Target, the bacterial 16S rRNA methyltransferase RsmD: MRIVGGIYRGKRLKIGRDLEVQPTKNRVREALFDILKDIKEGTFLDLYAGLGTIGLEALSRGAKEVVFVEKREECVKIIEKNLNELGIKRKAKIYCLPAEEALTILSKNGKKFKFIFLDPPYAIILEKLKEILEMIGRHQFLIHGGTLILEHQRAKNIPRIIAPFYLYKQKEYGKSVLSFYKKSAD

Starting binder, a nanobody: QVQLQESGGGLVQAGGSLRLSCAVSGSTITFDIMDWYRQAPGKQRELVASLANGGSTYYADSVKGRFTITRDNAKNTVYLQMNSLKPEDTAVYYCHALYLPPDDIDDDYHYWGQGTQVTVSS

This is the structural model for those sequences.
Amino acid sequence: MRIVGGIYRGKRLKIGRDLEVQPTKNRVREALFDILKDIKEGTFLDLYAGLGTIGLEALSRGAKEVVFVEKREECVKIIEKNLNELGIKRKAKIYCLPAEEALTILSKNGKKFKFIFLDPPYAIILEKLKEILEMIGRHQFLIHGGTLILEHQRAKNIPRIIAPFYLYKQKEYGKSVLSFYKKSAD
Amino acid sequence: QVQLQESGGGLVQAGGSLRLSCAVSGSTITFDIMDWYRQAPGKQRELVASLANGGSTYYADSVKGRFTITRDNAKNTVYLQMNSLKPEDTAVYYCHALYLPPDDIDDDYHYWGQGTQVTVSS
């Protein structure tokens, strides 16, 4: 597992020796950031971060700040280790919390993001996914011109529209799909 | 050719109410999302309210509980009811419509009205 672009291109990421975690593959991360293109000086939310490989890639590509949300403490420790080894911990904030609790705290702090990435558990039910998307909209986490990206299985039924968001692009990478949402008048 | 025409703007005292209307002409398309945006002088345009064809709604925190978006399909018109108006609500209000073709996720069609001025005096 390595950073595939930006100023840390080629750096290997710690992934934990005994962790049963499947981080986003290098090819999917590369494809995502080829599509996004405008990371520089943007604020990024890595929701359901896992080992944080998406957020770490964003920092390498010039993101101003990344907020990582991950409830599993062992994964958070790996994110911190990689941030320390790259010397970029000052550009990161980490919430070791379930997504809903972290979003509640972030809303009270007035946080906003140009990019929001979601890689929820494989088994997440549709109603829970809708609730998360509704929270993101209700609390205005996505700025005008921003992009919300959902990674999910190819067969997963996901909403095309959750006001104010709509699905405007999908790309398939094996069994995984990247689905891209934006605000209705972007 | 689809046209969106806003009406109902004007000057109102703080605490008052206005109803904005957005009439859609030149098409019988059912739009997937109908929105109201506003732009105050020197500020970025902001989304105020959104109504999806499936009934889901969104309201900016600054207007929640005071503003209501509705649609009248028979008149092909969307409304913004604005109650308890504040000087901070002063802006040009724009109607926006989004059409998403059912067979092509990569296509989206955007339509904008010309805007209507709302001025709330203190």

The site spans the target's helical residues Glu134 and Gly137 to His139, neighboring Gln140, the Arg160 to Pro164 loop, the Phe165 to Gln170 strand and the Ser184 to Asp186 tail. Numbering is sequential along each chain, so residues above 122 always belong to the target. All structures and binding changes here come from a prediction model's assessment of each interface, and none is measured. Each variant mutates the template, the best nanobody so far.

Problem. What does I33L do in CDR1?

Solution. The modelled interaction gets stronger. The binder's Ile33 rests against the target's Ile161 and Ser184; leucine keeps these and also reaches Ala163 and Tyr166. Branching farther from the backbone probably suits this largely nonpolar patch. I33L enters the template.

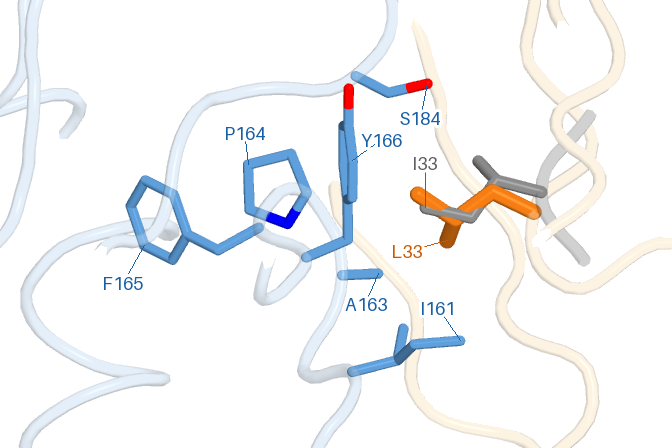
I33L near Ile161, Ala163, Tyr166 and Ser184, with the old side chain gray, the new one orange and target residues blue. Only one of the repeated predictions is pictured each time, with dashes for its possible hydrogen bonds; the description keeps to bonds found in a majority of the models.

Problem. How does Y58N fare in CDR2?

Solution. It is predicted to be very harmful. The binder's Tyr58 lies across the target's Gly137, Gln140, Ala163 and Pro164, and with asparagine the model finds no reliable placement. This template may depend on the ring's broad surface, and it stays unchanged.

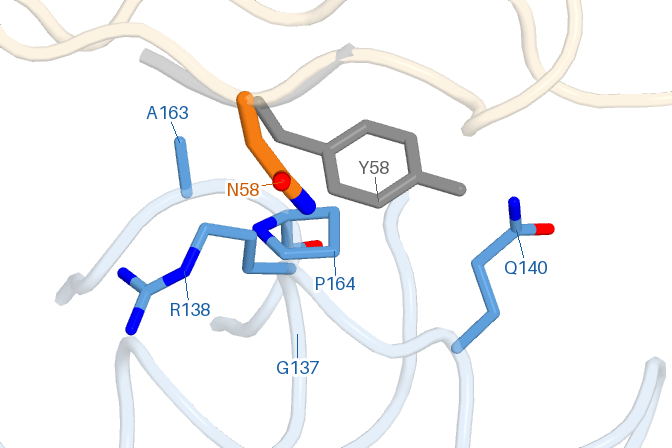
Y58N overlaid on the template's pose, near Gly137, Gln140 and Pro164.

Problem. What about the longer amide, Y58Q?

Solution. Binding becomes far less likely, by the model. No dependable complex emerges, suggesting that extra reach does not replace the ring against the target's Ala163 and Pro164. Tyrosine stays.

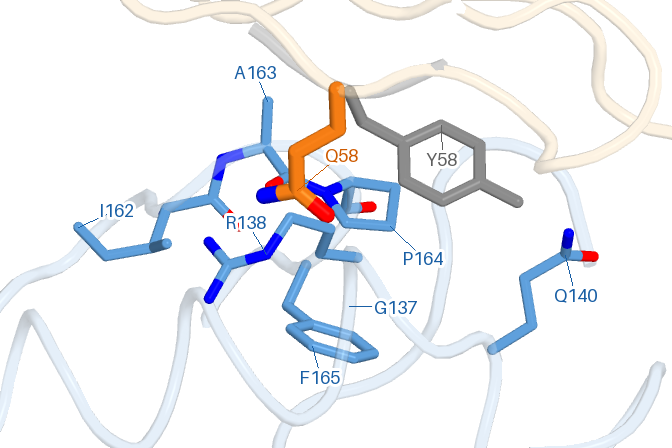
Y58Q superimposed on the template's pose, beside Gln140, Ala163 and Pro164.

Problem. What follows from S56D and Y58G in CDR2, with L98F in CDR3?

Solution. The modelled interaction gets much weaker. In the template, Ser56 hydrogen-bonds to the target's Ala163 backbone and Leu98 touches its Tyr166. Both change as the ring at 58 disappears, and the uncertain structure cannot apportion blame. None is kept.

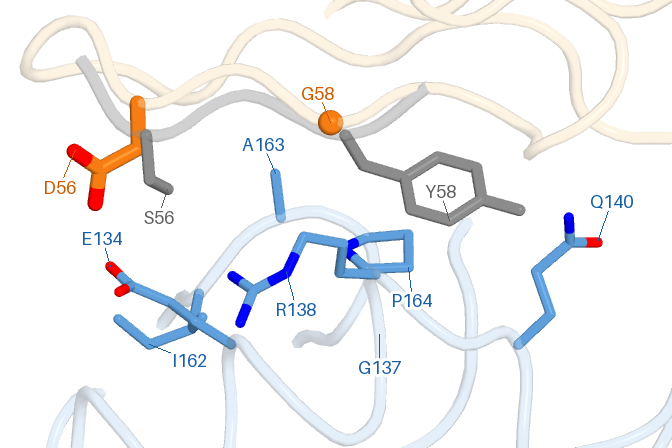
Y58G and S56D overlaid on the template's pose, near Gly137, Ala163 and Pro164.

Problem. How does Y58I fare alongside L100N and D106G in CDR3?

Solution. The set is predicted to be very harmful and is dropped. Besides losing the ring, it makes position 100 polar where leucine meets the target's Arg160, Ile161 and Tyr166. The binder's Asp106 only grazes Tyr168 and Lys169. With no trustworthy placement, the effects cannot be separated.

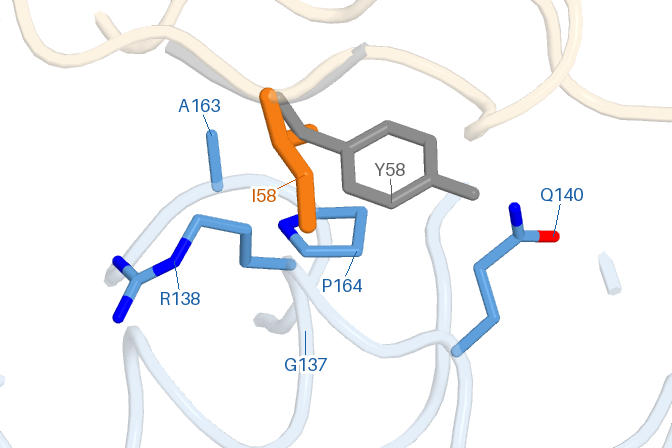
Y58I laid onto the template's pose, near Gln140, Ala163 and Pro164.

Problem. What does a negative charge, Y58D, do?

Solution. By the model, the variant is much less likely to bind. Its position on the target is unresolved. Aspartate gives up the ring's coverage and may place charge unfavorably near the target's Glu134. The template stands.

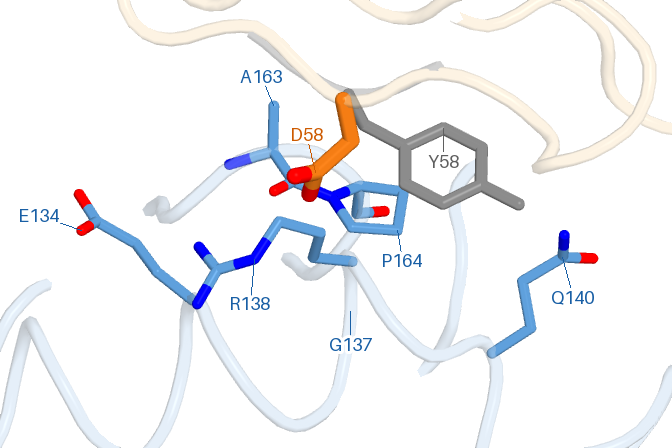
Y58D overlaid on the template's pose, near Glu134, Arg138 and Pro164.

Problem. What is the effect of D108A in CDR3?

Solution. It is predicted to be helpful. The binder's Asp108 forms a hydrogen bond with the target's Tyr166 and a salt bridge with Lys182. Alanine only nestles against Tyr166, and the binder's Leu33 loses touch with that ring. The contacts do not explain the gain, though stripping water from aspartate may cost more than its bonds repay. D108A joins the template.

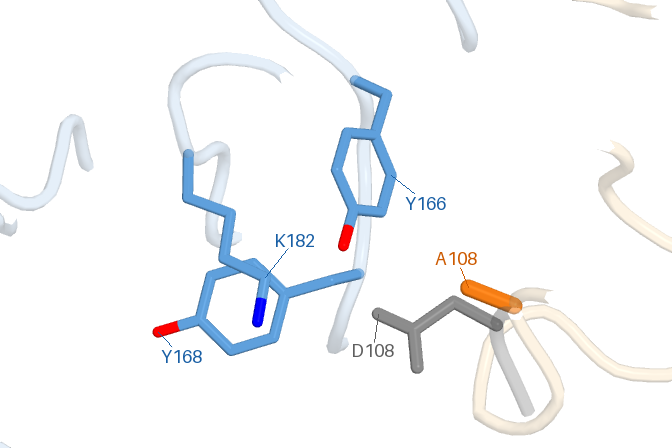
D108A beside Tyr166, Tyr168 and Lys182.

Problem. What happens with D32R and L33E in CDR1, plus Y58N?

Solution. The modelled interaction weakens sharply, and no convincing complex forms. Positions 32 and 33 both border the target's nonpolar Ile161, where glutamate seems a poor substitute for leucine, but any of the mutations could be responsible. All are discarded.

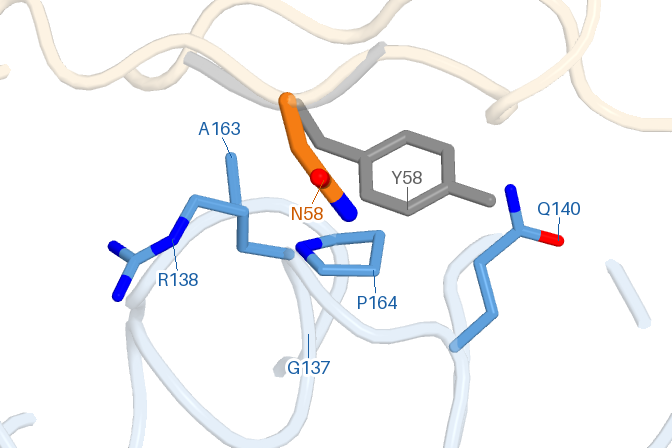
Y58N superimposed on the template's pose, beside Gly137, Arg138 and Ala163.

Problem. And D32S and Y58N, with D107K in CDR3?

Solution. This variant is more likely to bind, by the model. The binder's Asn58 hydrogen-bonds to the backbone of the target's Glu134, Arg138 and Ala163, while framework residues Tyr37, Leu47 and Asp61 gain bonds to Ser184, Gln140 and Arg138, respectively. Ser32 keeps aspartate's contact with Ile161, and Lys107 brushes Arg160, where Asp107 had no lasting partner.

The effect of Y58N evidently depends on the surrounding sequence, although no single mutation can be credited. All three enter the template.

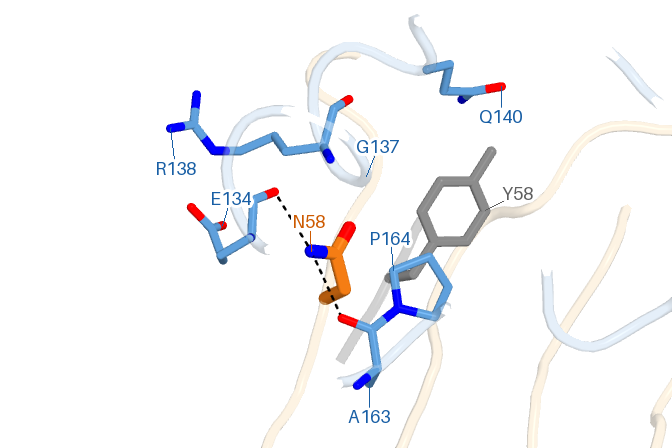
Y58N among Glu134, Arg138, Ala163 and Pro164.

Problem. What results from L33Q, with I105F and A108T in CDR3?

Solution. Together they are predicted to be very harmful. The binder's Gln33 gains a hydrogen bond to the target's Ser184, but its His96 and His110 lose their contacts with that serine. Phe105 meets Gln170, whereas isoleucine lay along Leu167 to Lys169, and Thr108 still touches Tyr166. A disturbed hold on the tail or strand may be the cause. The template is retained.

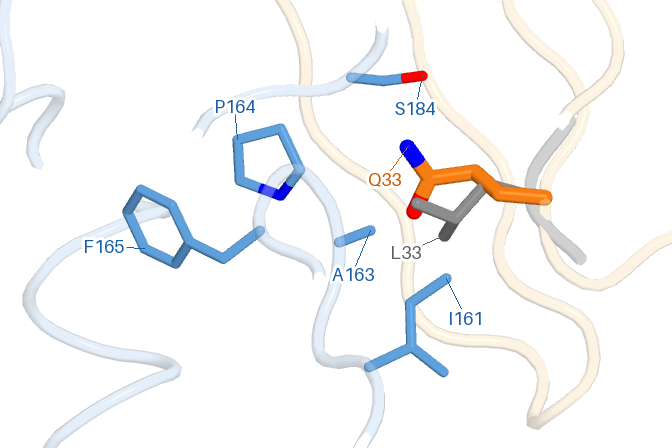
L33Q near Ile161, Ala163 and Ser184.

Problem. What does the reversal N58Y do?

Solution. The modelled interaction is about as strong as before. Tyrosine trades asparagine's backbone bonds for its earlier contacts with the target's Gly137, Gln140, Ala163 and Pro164. The template's last gain therefore probably owes more to D32S, D107K or both. Asn58 stays.

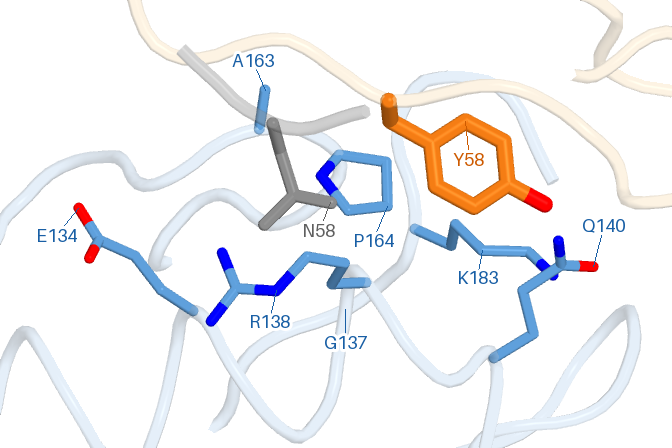
N58Y near Gly137, Gln140, Ala163 and Pro164.

Problem. How does L98F behave alone?

Solution. The model makes binding far less likely. Phenylalanine keeps leucine's contact with the target's Tyr166 and reaches Ser184, but the binder's Tyr37 loses its hydrogen bonds to Ser184 and the Ala185 backbone. The larger ring may nudge the target's tail out of place. Leu98 remains.

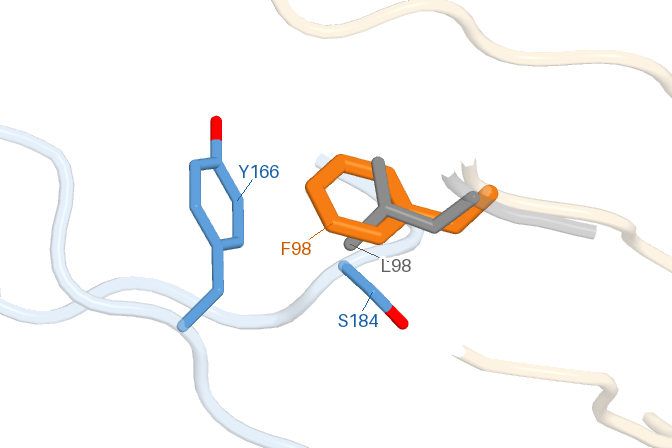
L98F beside Tyr166 and Ser184.

Problem. What comes of L33Y, Y59D and P101W, one in each CDR?

Solution. The modelled interaction gets far weaker, with no credible docking. Tyrosine may crowd position 33, and replacing the binder's Pro101 may reshape a backbone that bonds to the target's Arg160. Its Tyr59 only skims Arg138. The cause cannot be isolated, and the set is dropped.

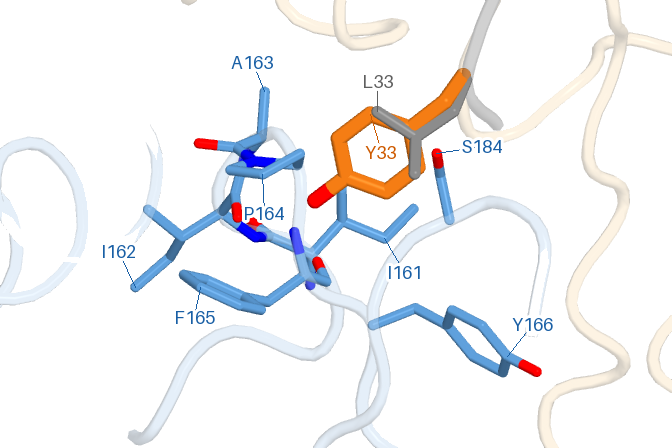
L33Y overlaid on the template's pose, near Ile161, Ala163 and Tyr166.

Problem. What does L33W do by itself?

Solution. Tryptophan is predicted to be very harmful. The model cannot settle on a complex, probably because the space leucine fills between the target's Ile161, Ala163 and Ser184 is too small for a double ring. Leu33 is kept.

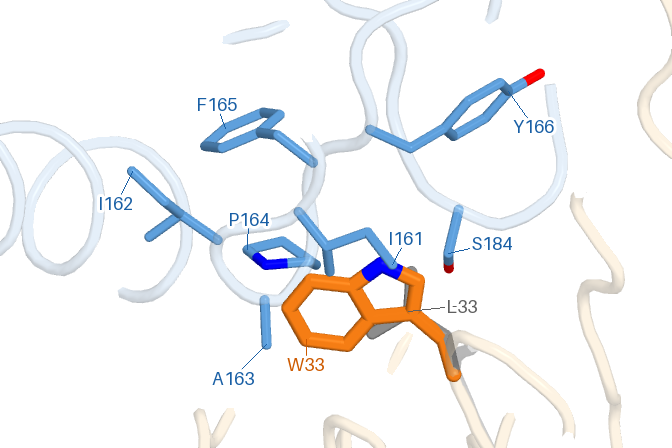
L33W laid onto the template's pose, near Ile161, Ala163 and Ser184.

Problem. How does the smaller side chain of N58S fare?

Solution. It is predicted to be harmless, with no clear gain. Serine replaces asparagine's bonds with ones to the target's Gly137 backbone and Gln140, and still touches Ala163 and Pro164. These alternatives apparently compensate. The template does not change.

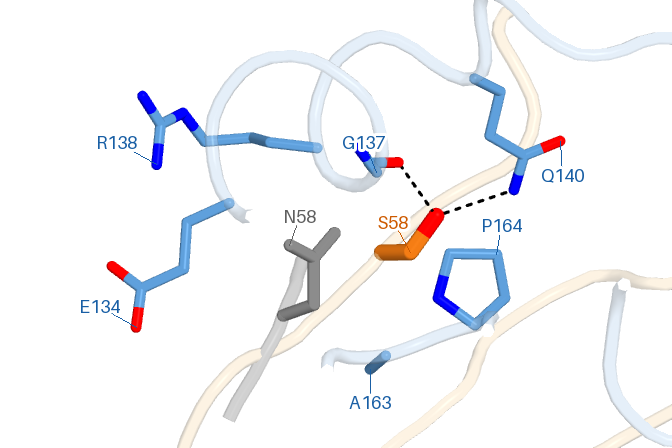
N58S near Gly137, Gln140 and Pro164.

Problem. What about N58F, a ring without a hydroxyl?

Solution. By the model, binding is about equally likely. Phenylalanine covers the same target residues as tyrosine, so surface contact seems able to stand in for asparagine's hydrogen bonds. Asn58 is retained.

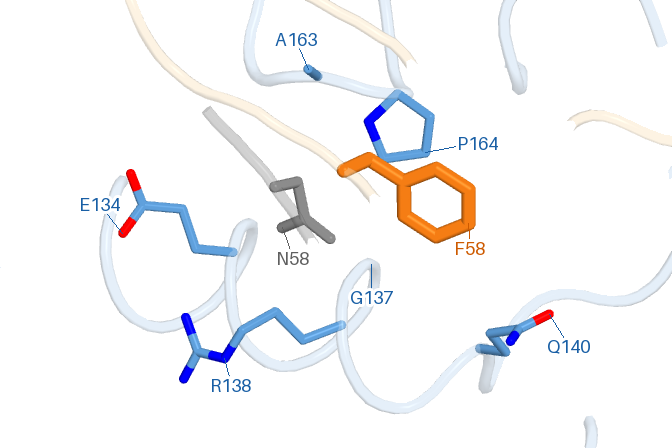
N58F beside Gly137, Gln140, Ala163 and Pro164.

The best design carries D32S, I33L, Y58N, D107K and D108A. Its interface is confidently modelled, and it is predicted to be far more likely to bind than the starting nanobody.

Final sequence: QVQLQESGGGLVQAGGSLRLSCAVSGSTITFSLMDWYRQAPGKQRELVASLANGGSTNYADSVKGRFTITRDNAKNTVYLQMNSLKPEDTAVYYCHALYLPPDDIDKAYHYWGQGTQVTVSS

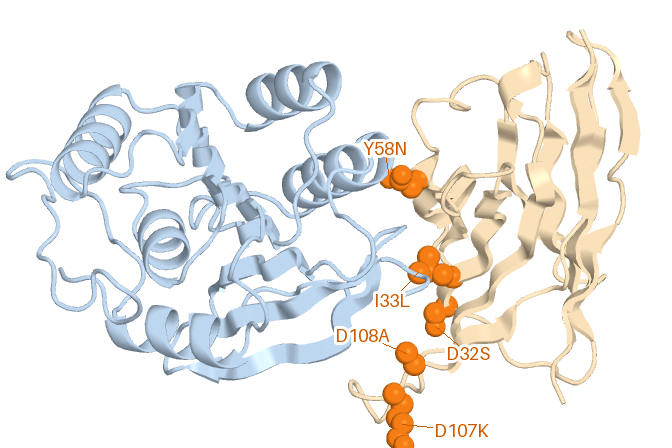
The whole final complex, with the target pale blue, the binder pale orange and side chains that differ from the start as orange spheres.

Against this target, the predictions favor modest nonpolar side chains: leucine at binder position 33 against Ile161 and Ala163, and leucine at 98 and alanine at 108 against Tyr166. They disfavor tryptophan at 33, phenylalanine at 98 and aspartate at 108, despite its salt bridge.

The favored design also keeps Leu100, Pro101 and Ile105 along the target's loop and strand, and Asp35, Tyr37 and His110 hydrogen-bonded to its tail, though none of these is varied alone.

Position 58, over the target's Ala163 and Pro164, depends on context. In the earlier templates, every variant lacking its tyrosine is strongly disfavored. With Ser32, Lys107 and Ala108 in place, the predictions accept asparagine, serine, tyrosine and phenylalanine about equally.